Scientist: Which surface of the target does this binder cover?

Colleague: A mostly helical patch near the C-terminus of a Fido domain-containing protein from Meiothermus hypogaeus, where hydrophobic side chains lie among charged ones. The binder is a helical minibinder of 71 residues. Every structure and binding outcome here is computed, and none is measured.

Scientist: Here is the target: MALPSASFFYRYKGHRYPTGKLVEVLHRNALVRYGGLEGVRDKSALESALYAPISTAGGEDAYPTFFSKVAALGFRLVRNHAFHDANKRTAWLVVETTLHANNYYISRPAIEIEDIMVMMAAGYLSIEGFRVFLLIACNQDYTDKHL

And the starting binder: DEGKERFDELVKKGNVKDPEKKPATEDYLQYELFKKKGDNKKAIAFLELIKKKVKNKEILEIIDEIIKELE

This is the structural model for those sequences.
């Protein structure tokens, strides 16, 4: 597999986050594998999700740690319903690819991933709950207290 | 709806015979479900299972803080 191009990620405070170009590619991939209607349903909703990692409130990051930024990104992609179809699958692909680009790895069964994405879409899992899930799933030693 | 059905199925999964063989991620989901049901005792029990399965100090600190809030 080829390495992601520079246009697929941007760097912010020491980590890599997905561009809209990457999300579009991953959404097309989700549609090829799982079917559904192509395209962005709500551009404002998509842009809001893409800005989660760099969102600020009162001059400080709204999501202060890497895992909180990734959790917010995935949560917004699921909950904002930015695409006509494949919102849950696209959100997971974006989260997983972002984690991999930052040397964090998850290997969980597809059915567990589906459970989490469905629960999050239905309002049963918060951003903070998703953040803690991601931390447990990666199960790595963390020397940076900004997690 | 599908979310509620998935929630109910996951609650049933929490009553398995071999709780220490389940991955910590499943324990976390069970914690979230029982917390939402208001059953803090069961929610804490799943957090304690996570603590037996993970070694990362930062995760253990997060789990301990959650347990304190539920007690």

How do they meet?

Colleague: The binder's first helix lies against the target's Asp115, Val118, Met119 and Tyr124. Its second helix crosses the middle of the patch, while its third and fourth reach the area around target Ile136. Each variant adds a mutation to the best design so far and is compared with that design.

Scientist: Frankly, is E32R bad news for binding?

Colleague: Yes, predicted binding suffers badly. Glu32, in the binder's second helix, rests against target Leu125. With arginine, no reliable bound arrangement emerges. The longer, oppositely charged side chain may not fit there, though that is an inference. Glu32 stays.

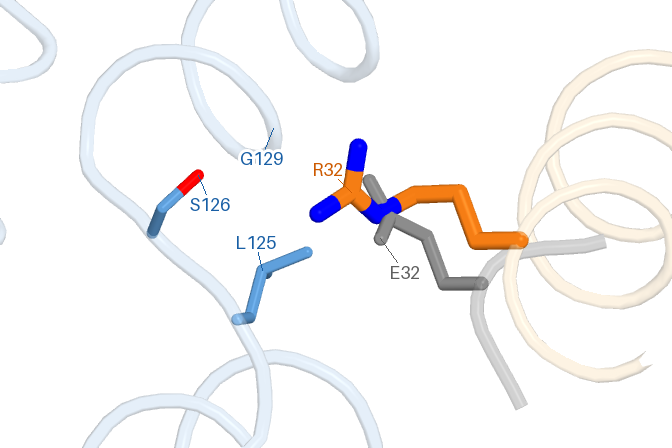
E32R near target Leu125, Ser126 and Gly129, with the old side chain gray, the new one orange and target residues blue. These views use one predicted model apiece and draw its polar contacts as dashes; the description keeps to bonds found in a majority of the models.

Scientist: What happens to binding in the Q30M variant?

Colleague: It likely stays put. Neither glutamine nor methionine at this second-helix position keeps in contact with the target. Elsewhere, binder Lys13 loses its salt bridge to target Asp115, and binder Glu2 no longer sits near the like-charged target Glu114. The mutation is not kept.

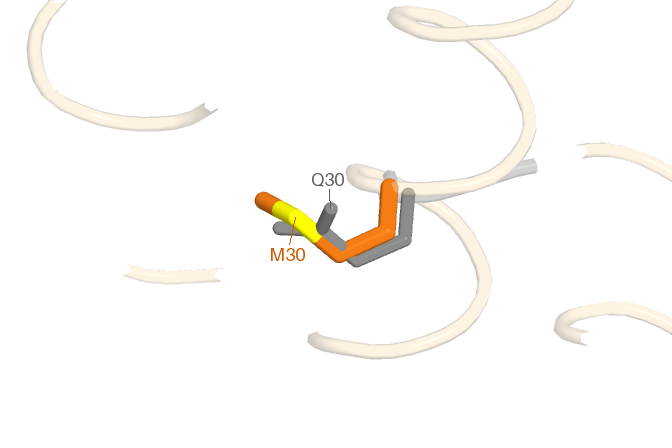
Q30M, with no target residue close enough to be drawn.

Scientist: What is the expected outcome of T25I?

Colleague: Probably greatly diminished binding. Thr25, early in the binder's second helix, hydrogen-bonds to target Arg108 and Glu112 while nestling against Phe133, Ile136 and Ala137. The isoleucine variant cannot be placed on the target with confidence. Isoleucine is branched like threonine, but it is larger and lacks the hydroxyl, so it presumably fails the polar side of this site. Thr25 stays.

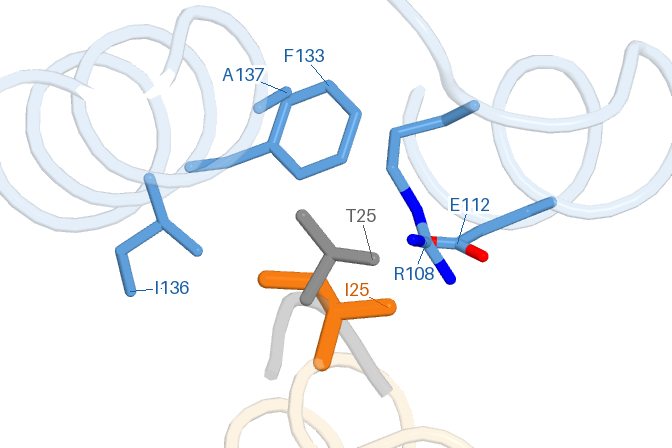
T25I among target Arg108, Glu112, Phe133, Ile136 and Ala137.

Scientist: With I59M, would the binder hold the target more firmly?

Colleague: No, much less firmly, the predictions say. Ile59, in the binder's fourth helix, sits against target Leu135 and Ile136, and methionine leaves the binding position uncertain. Both are hydrophobic, so the compact, branched shape of isoleucine seems to matter. We keep it.

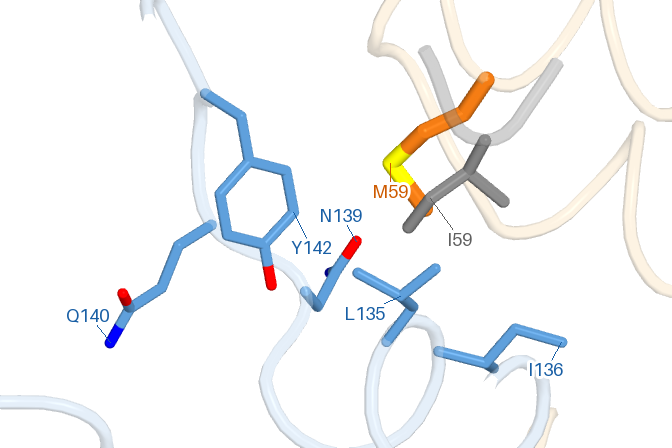
I59M laid onto the earlier design's pose, near target Leu135, Ile136 and Asn139.

Scientist: Is I66R bad news for binding?

Colleague: No, good news: predicted binding rises. Ile66, further along the binder's fourth helix, has no lasting contact with the target. Arginine forms a salt bridge with target Glu128, so the gain plausibly comes from a long, positive side chain reaching an acid that isoleucine cannot use. This variant becomes the best design so far.

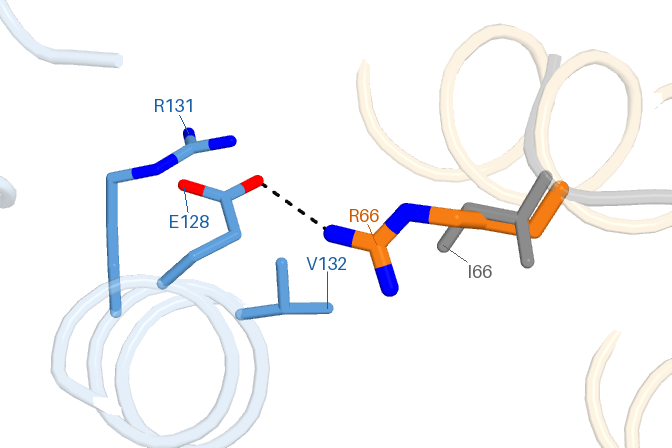
I66R beside target Glu128, Arg131 and Val132.

Scientist: What does the E2K variant do to binding?

Colleague: It likely leaves it where it is. Glu2, at the start of the binder's first helix, leans on target Val118, which lysine only grazes. Binder Arg6 also loses its packing against target Asp115. Charge at this tip appears to matter little, and Glu2 remains.

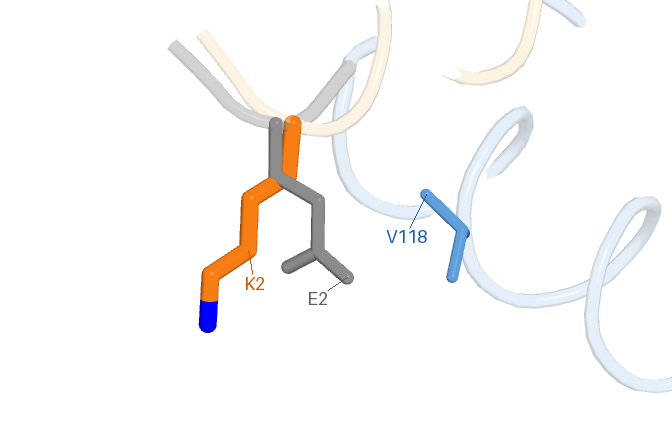
E2K next to target Val118.

Scientist: What should we expect from T25D?

Colleague: Probably far weaker binding. In the best design so far, binder Thr25 hydrogen-bonds to target Glu112 and fits against Phe133, Ile136 and Ala137. Aspartate yields no dependable complex. It would put a negative charge beside an acid and a hydrophobic wall, which suggests that being small and polar is not enough. It is dropped.

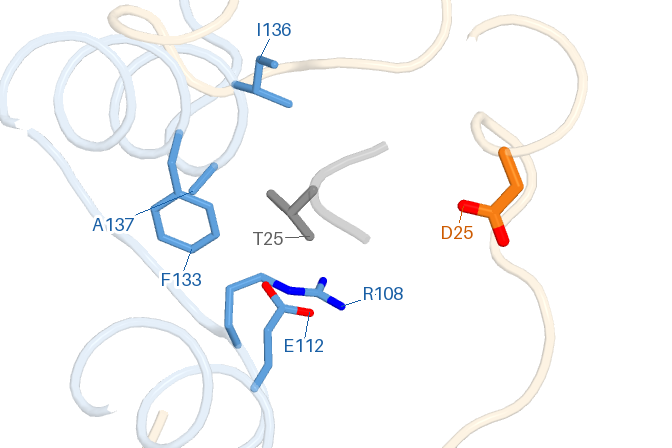
T25D laid onto the earlier design's pose, near target Arg108, Glu112, Phe133 and Ile136.

Scientist: Would T25F give a firmer hold?

Colleague: No, the modelled hold is much looser. The ring touches target Ile116, Leu125, Val132, Phe133 and Ile136, but the hydrogen bond to Glu112 is gone and the binder shifts. Binder Glu58 gains contact with target Leu135, while binder Leu10 and Lys13 lose target Asp115, and binder Tyr28 loses target Phe133. Along with isoleucine and aspartate, this points to a site suited to threonine's small size and uncharged hydroxyl, so Thr25 stays.

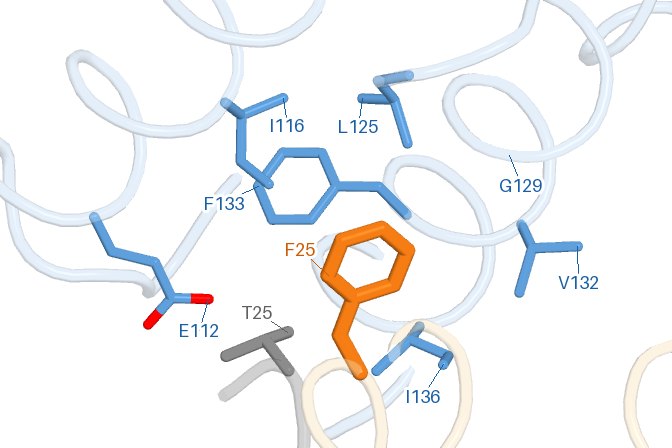
T25F among target Glu112, Ile116, Leu125, Val132, Phe133 and Ile136.

Scientist: Does E32D spell trouble for binding?

Colleague: Yes, predicted binding falls sharply. Aspartate gives up glutamate's contact with target Leu125 and only brushes Tyr124. The binder moves, its Arg6 and Leu10 lose their packing against target Asp115, and its Tyr28 parts from target Phe133. The charge is unchanged, so reach seems important. With the longer arginine also faring poorly, Glu32 looks well sized and is retained.

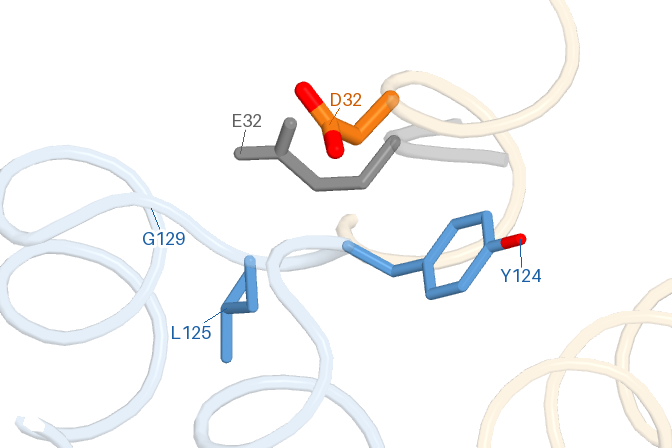
E32D near target Tyr124, Leu125 and Gly129.

Scientist: What happens to binding in the V54I variant?

Colleague: It likely holds steady. Val54, in the loop after the binder's third helix, just reaches target Asn139. Isoleucine also skims Ile136 and Gln140, while binder Asn56 loses its hydrogen bond to the backbone of target Gln140. Such glancing contacts apparently add little, and the mutation is left out.

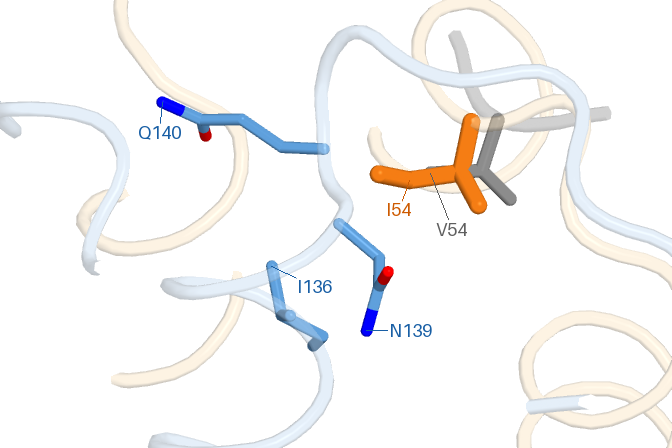
V54I near target Ile136, Asn139 and Gln140.

Scientist: What is the expected outcome of K4G?

Colleague: Probably unchanged binding. Lysine and glycine at this first-helix position both make only faint contact with target Tyr124. Binder Arg6 loses packing against target Asp115, binder Leu10 loses target Met119, and binder Asn56 loses its bond to the target's Gln140 backbone. The contacts don't explain why those losses cost so little. Lys4 stays.

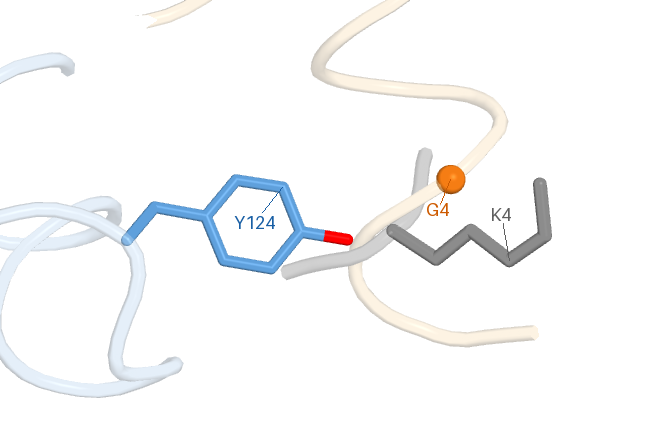
K4G near target Tyr124.

Scientist: Would the binder hold on more firmly with D27N?

Colleague: Yes, it is predicted to. Neither aspartate nor asparagine at this second-helix position steadily touches the target. Elsewhere, binder Arg6 and Phe7 gain contact with target Met119, and binder Ile59 with target Asn139. At target Asp115, Arg6's packing and binder Lys13's salt bridge are lost. Removing a negative charge may help the binder settle, but the contacts show no direct cause. This is now the best design so far, carrying I66R and D27N.

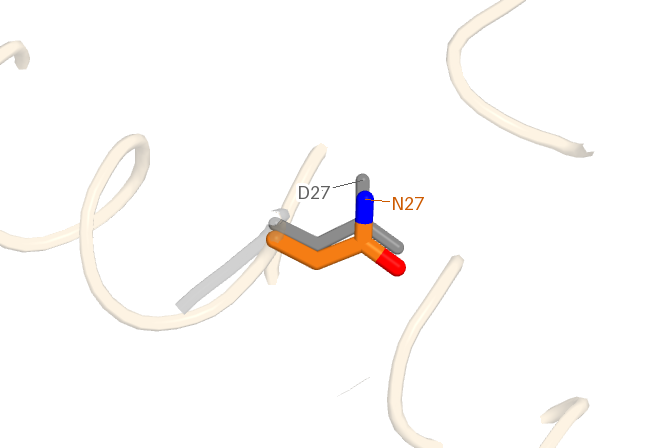
D27N, with no target residue close enough to be drawn.

Scientist: Is K53M bad news for binding?

Colleague: No, the prediction is neutral. Lys53, in the binder's third helix, lightly touches target Asp141, Thr143 and Asp144. Methionine makes no lasting contact, and binder Ile50 comes away from target Ile136. Lysine's loose association with those acids seems to contribute little. The mutation is not adopted.

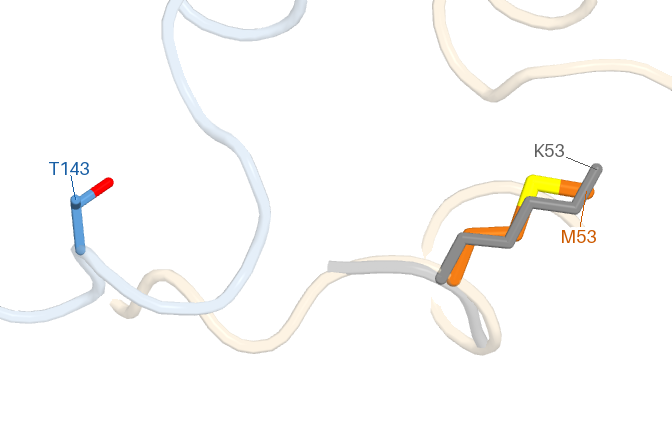
K53M near target Thr143.

Scientist: How does binding respond in the K55Q variant?

Colleague: It likely stays put. Binder Lys55, in the loop before the fourth helix, lies against target Asp141 and hydrogen-bonds to it through its own backbone. Glutamine keeps only a light touch, so this contact looks dispensable. With nothing gained, Lys55 stays.

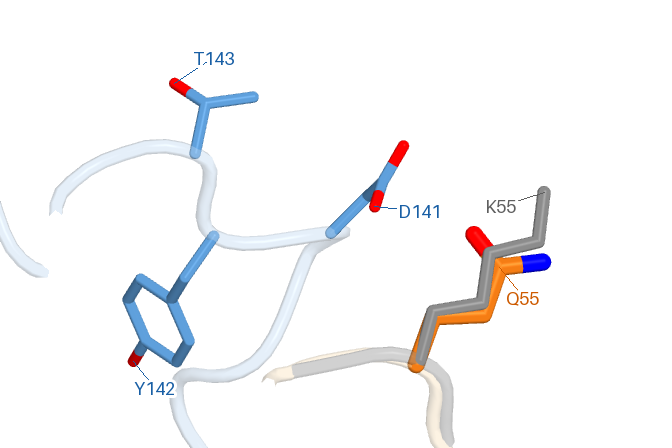
K55Q beside target Asp141, Tyr142 and Thr143.

Scientist: What do the predictions say about F7W?

Colleague: Probably diminished binding. Phe7, in the binder's first helix, contacts target Met119 and Tyr124. Tryptophan keeps only Tyr124, and binder Arg6 loses Met119 too. Hydrogen bonds appear from the backbone of binder Glu26 to target Glu112 and from binder Tyr28 to the backbone of target Gly129, but they don't compensate. The larger ring may spoil the fit around Met119, so Phe7 is kept.

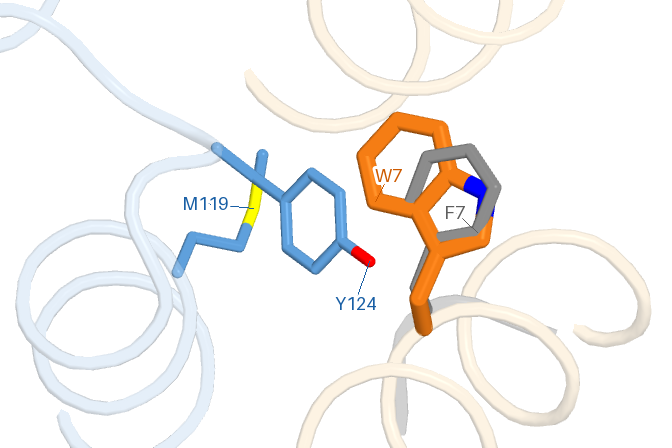
F7W beside target Met119 and Tyr124.

Scientist: Would E58M tighten the binder's grip?

Colleague: No, the computed grip is about as firm as before. Glu58, in the binder's fourth helix, grazes target Arg131 and Leu135. Methionine settles against target Tyr142, Thr143 and Leu147, while binder Ile59 loses target Asn139. The new packing may be too peripheral to help, and it is not carried forward.

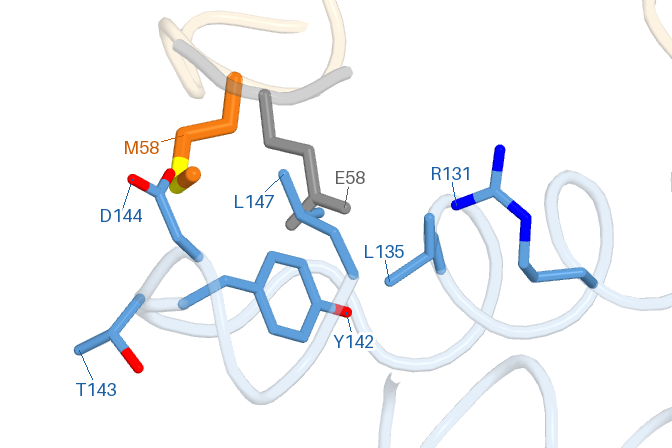
E58M near target Arg131, Leu135, Tyr142, Thr143 and Leu147.

Scientist: Be frank, is L10V bad news for binding?

Colleague: Yes, predicted binding drops steeply. Yet valine, in the binder's first helix, touches the same target residues as leucine, Asp115 and Met119. Binder Arg6 loses Met119, while binder Lys13 regains its salt bridge to Asp115 and binder Tyr28 bonds to the target's Gly129 backbone. These changes hardly explain so large a drop. Valine is shorter and less suited to helices, either of which could contribute. Leu10 stays.

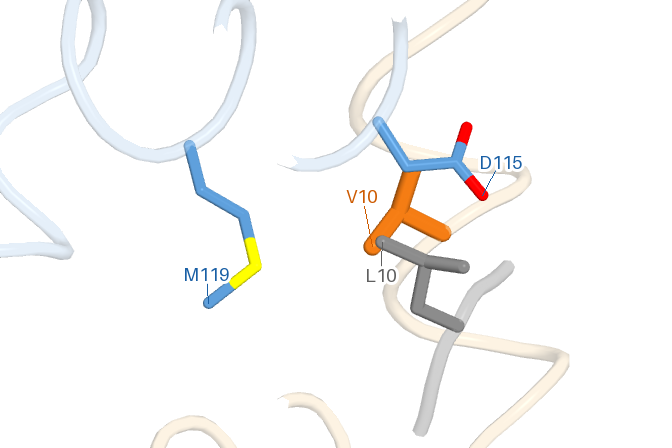
L10V against target Asp115 and Met119.

Scientist: What happens to binding in the V54D variant?

Colleague: It likely stays level. Binder Val54 here skims target Asn139, Asp141 and Thr143, and aspartate forms a hydrogen bond to Asn139. Since isoleucine is also neutral, this loop position seems to tolerate quite different chemistry without rewarding it. Val54 remains.

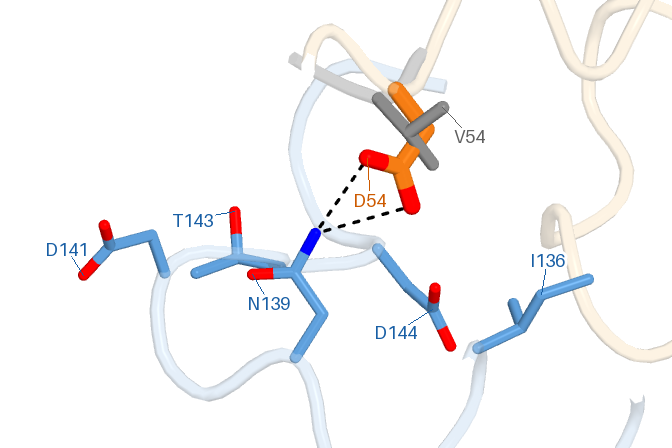
V54D near target Asn139, Asp141, Thr143 and Asp144.

Scientist: What is the expected outcome of K55R?

Colleague: Probably unchanged binding. Arginine keeps the positive charge but, like glutamine, trades lysine's close contact and backbone hydrogen bond with target Asp141 for a slight touch. Charge does not appear decisive here, and Lys55 stays.

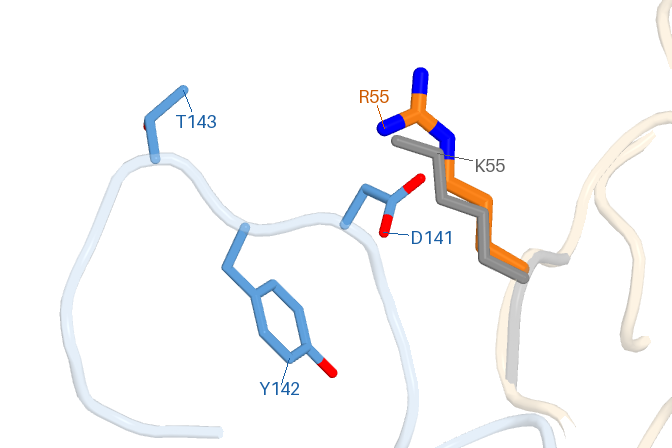
K55R beside target Asp141, Tyr142 and Thr143.

Scientist: Which design comes out best overall?

Colleague: The one with I66R and D27N. It is predicted to bind far better than the starting design, and its interface is modelled with confidence. Its sequence is: DEGKERFDELVKKGNVKDPEKKPATENYLQYELFKKKGDNKKAIAFLELIKKKVKNKEILEIIDERIKELE

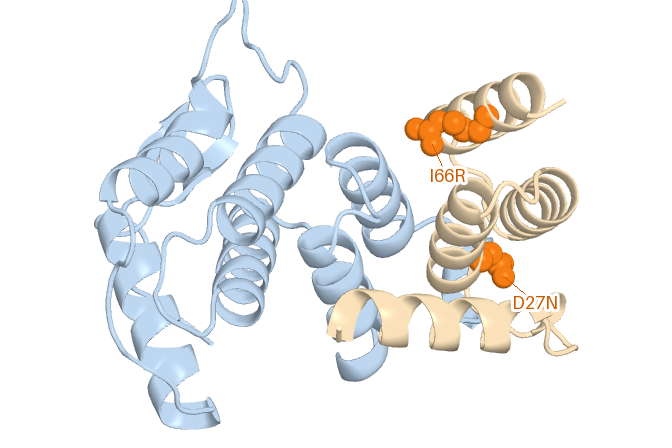
The whole final complex, with the target pale blue, the binder pale orange and the side chains that differ from the start as orange spheres.

Scientist: So what does this target want from a binder?

Colleague: The predictions favor a closely fitted center. Binder position 25 needs a small, uncharged hydroxyl side chain, threonine, to bond with target Arg108 and Glu112 beside Phe133 and Ile136. Position 32 favors glutamate against target Leu125, and position 59 a branched isoleucine against target Leu135 and Ile136. Binder Phe7 and Leu10 suit target Met119. Binder Tyr28 covers target Val132 and Phe133, and binder Arg6 pairs with target Glu114 and Asp115, though no variant tests either.

The predicted gains lie outside that center: arginine at binder position 66 to reach target Glu128, and neutral asparagine at 27, whose effect seems indirect. The mutations at binder positions 2, 4, 30, 53, 54, 55 and 58 make little difference. The predictions argue against changing size, shape or charge at 7, 10, 25, 32 and 59, even by swaps that look conservative.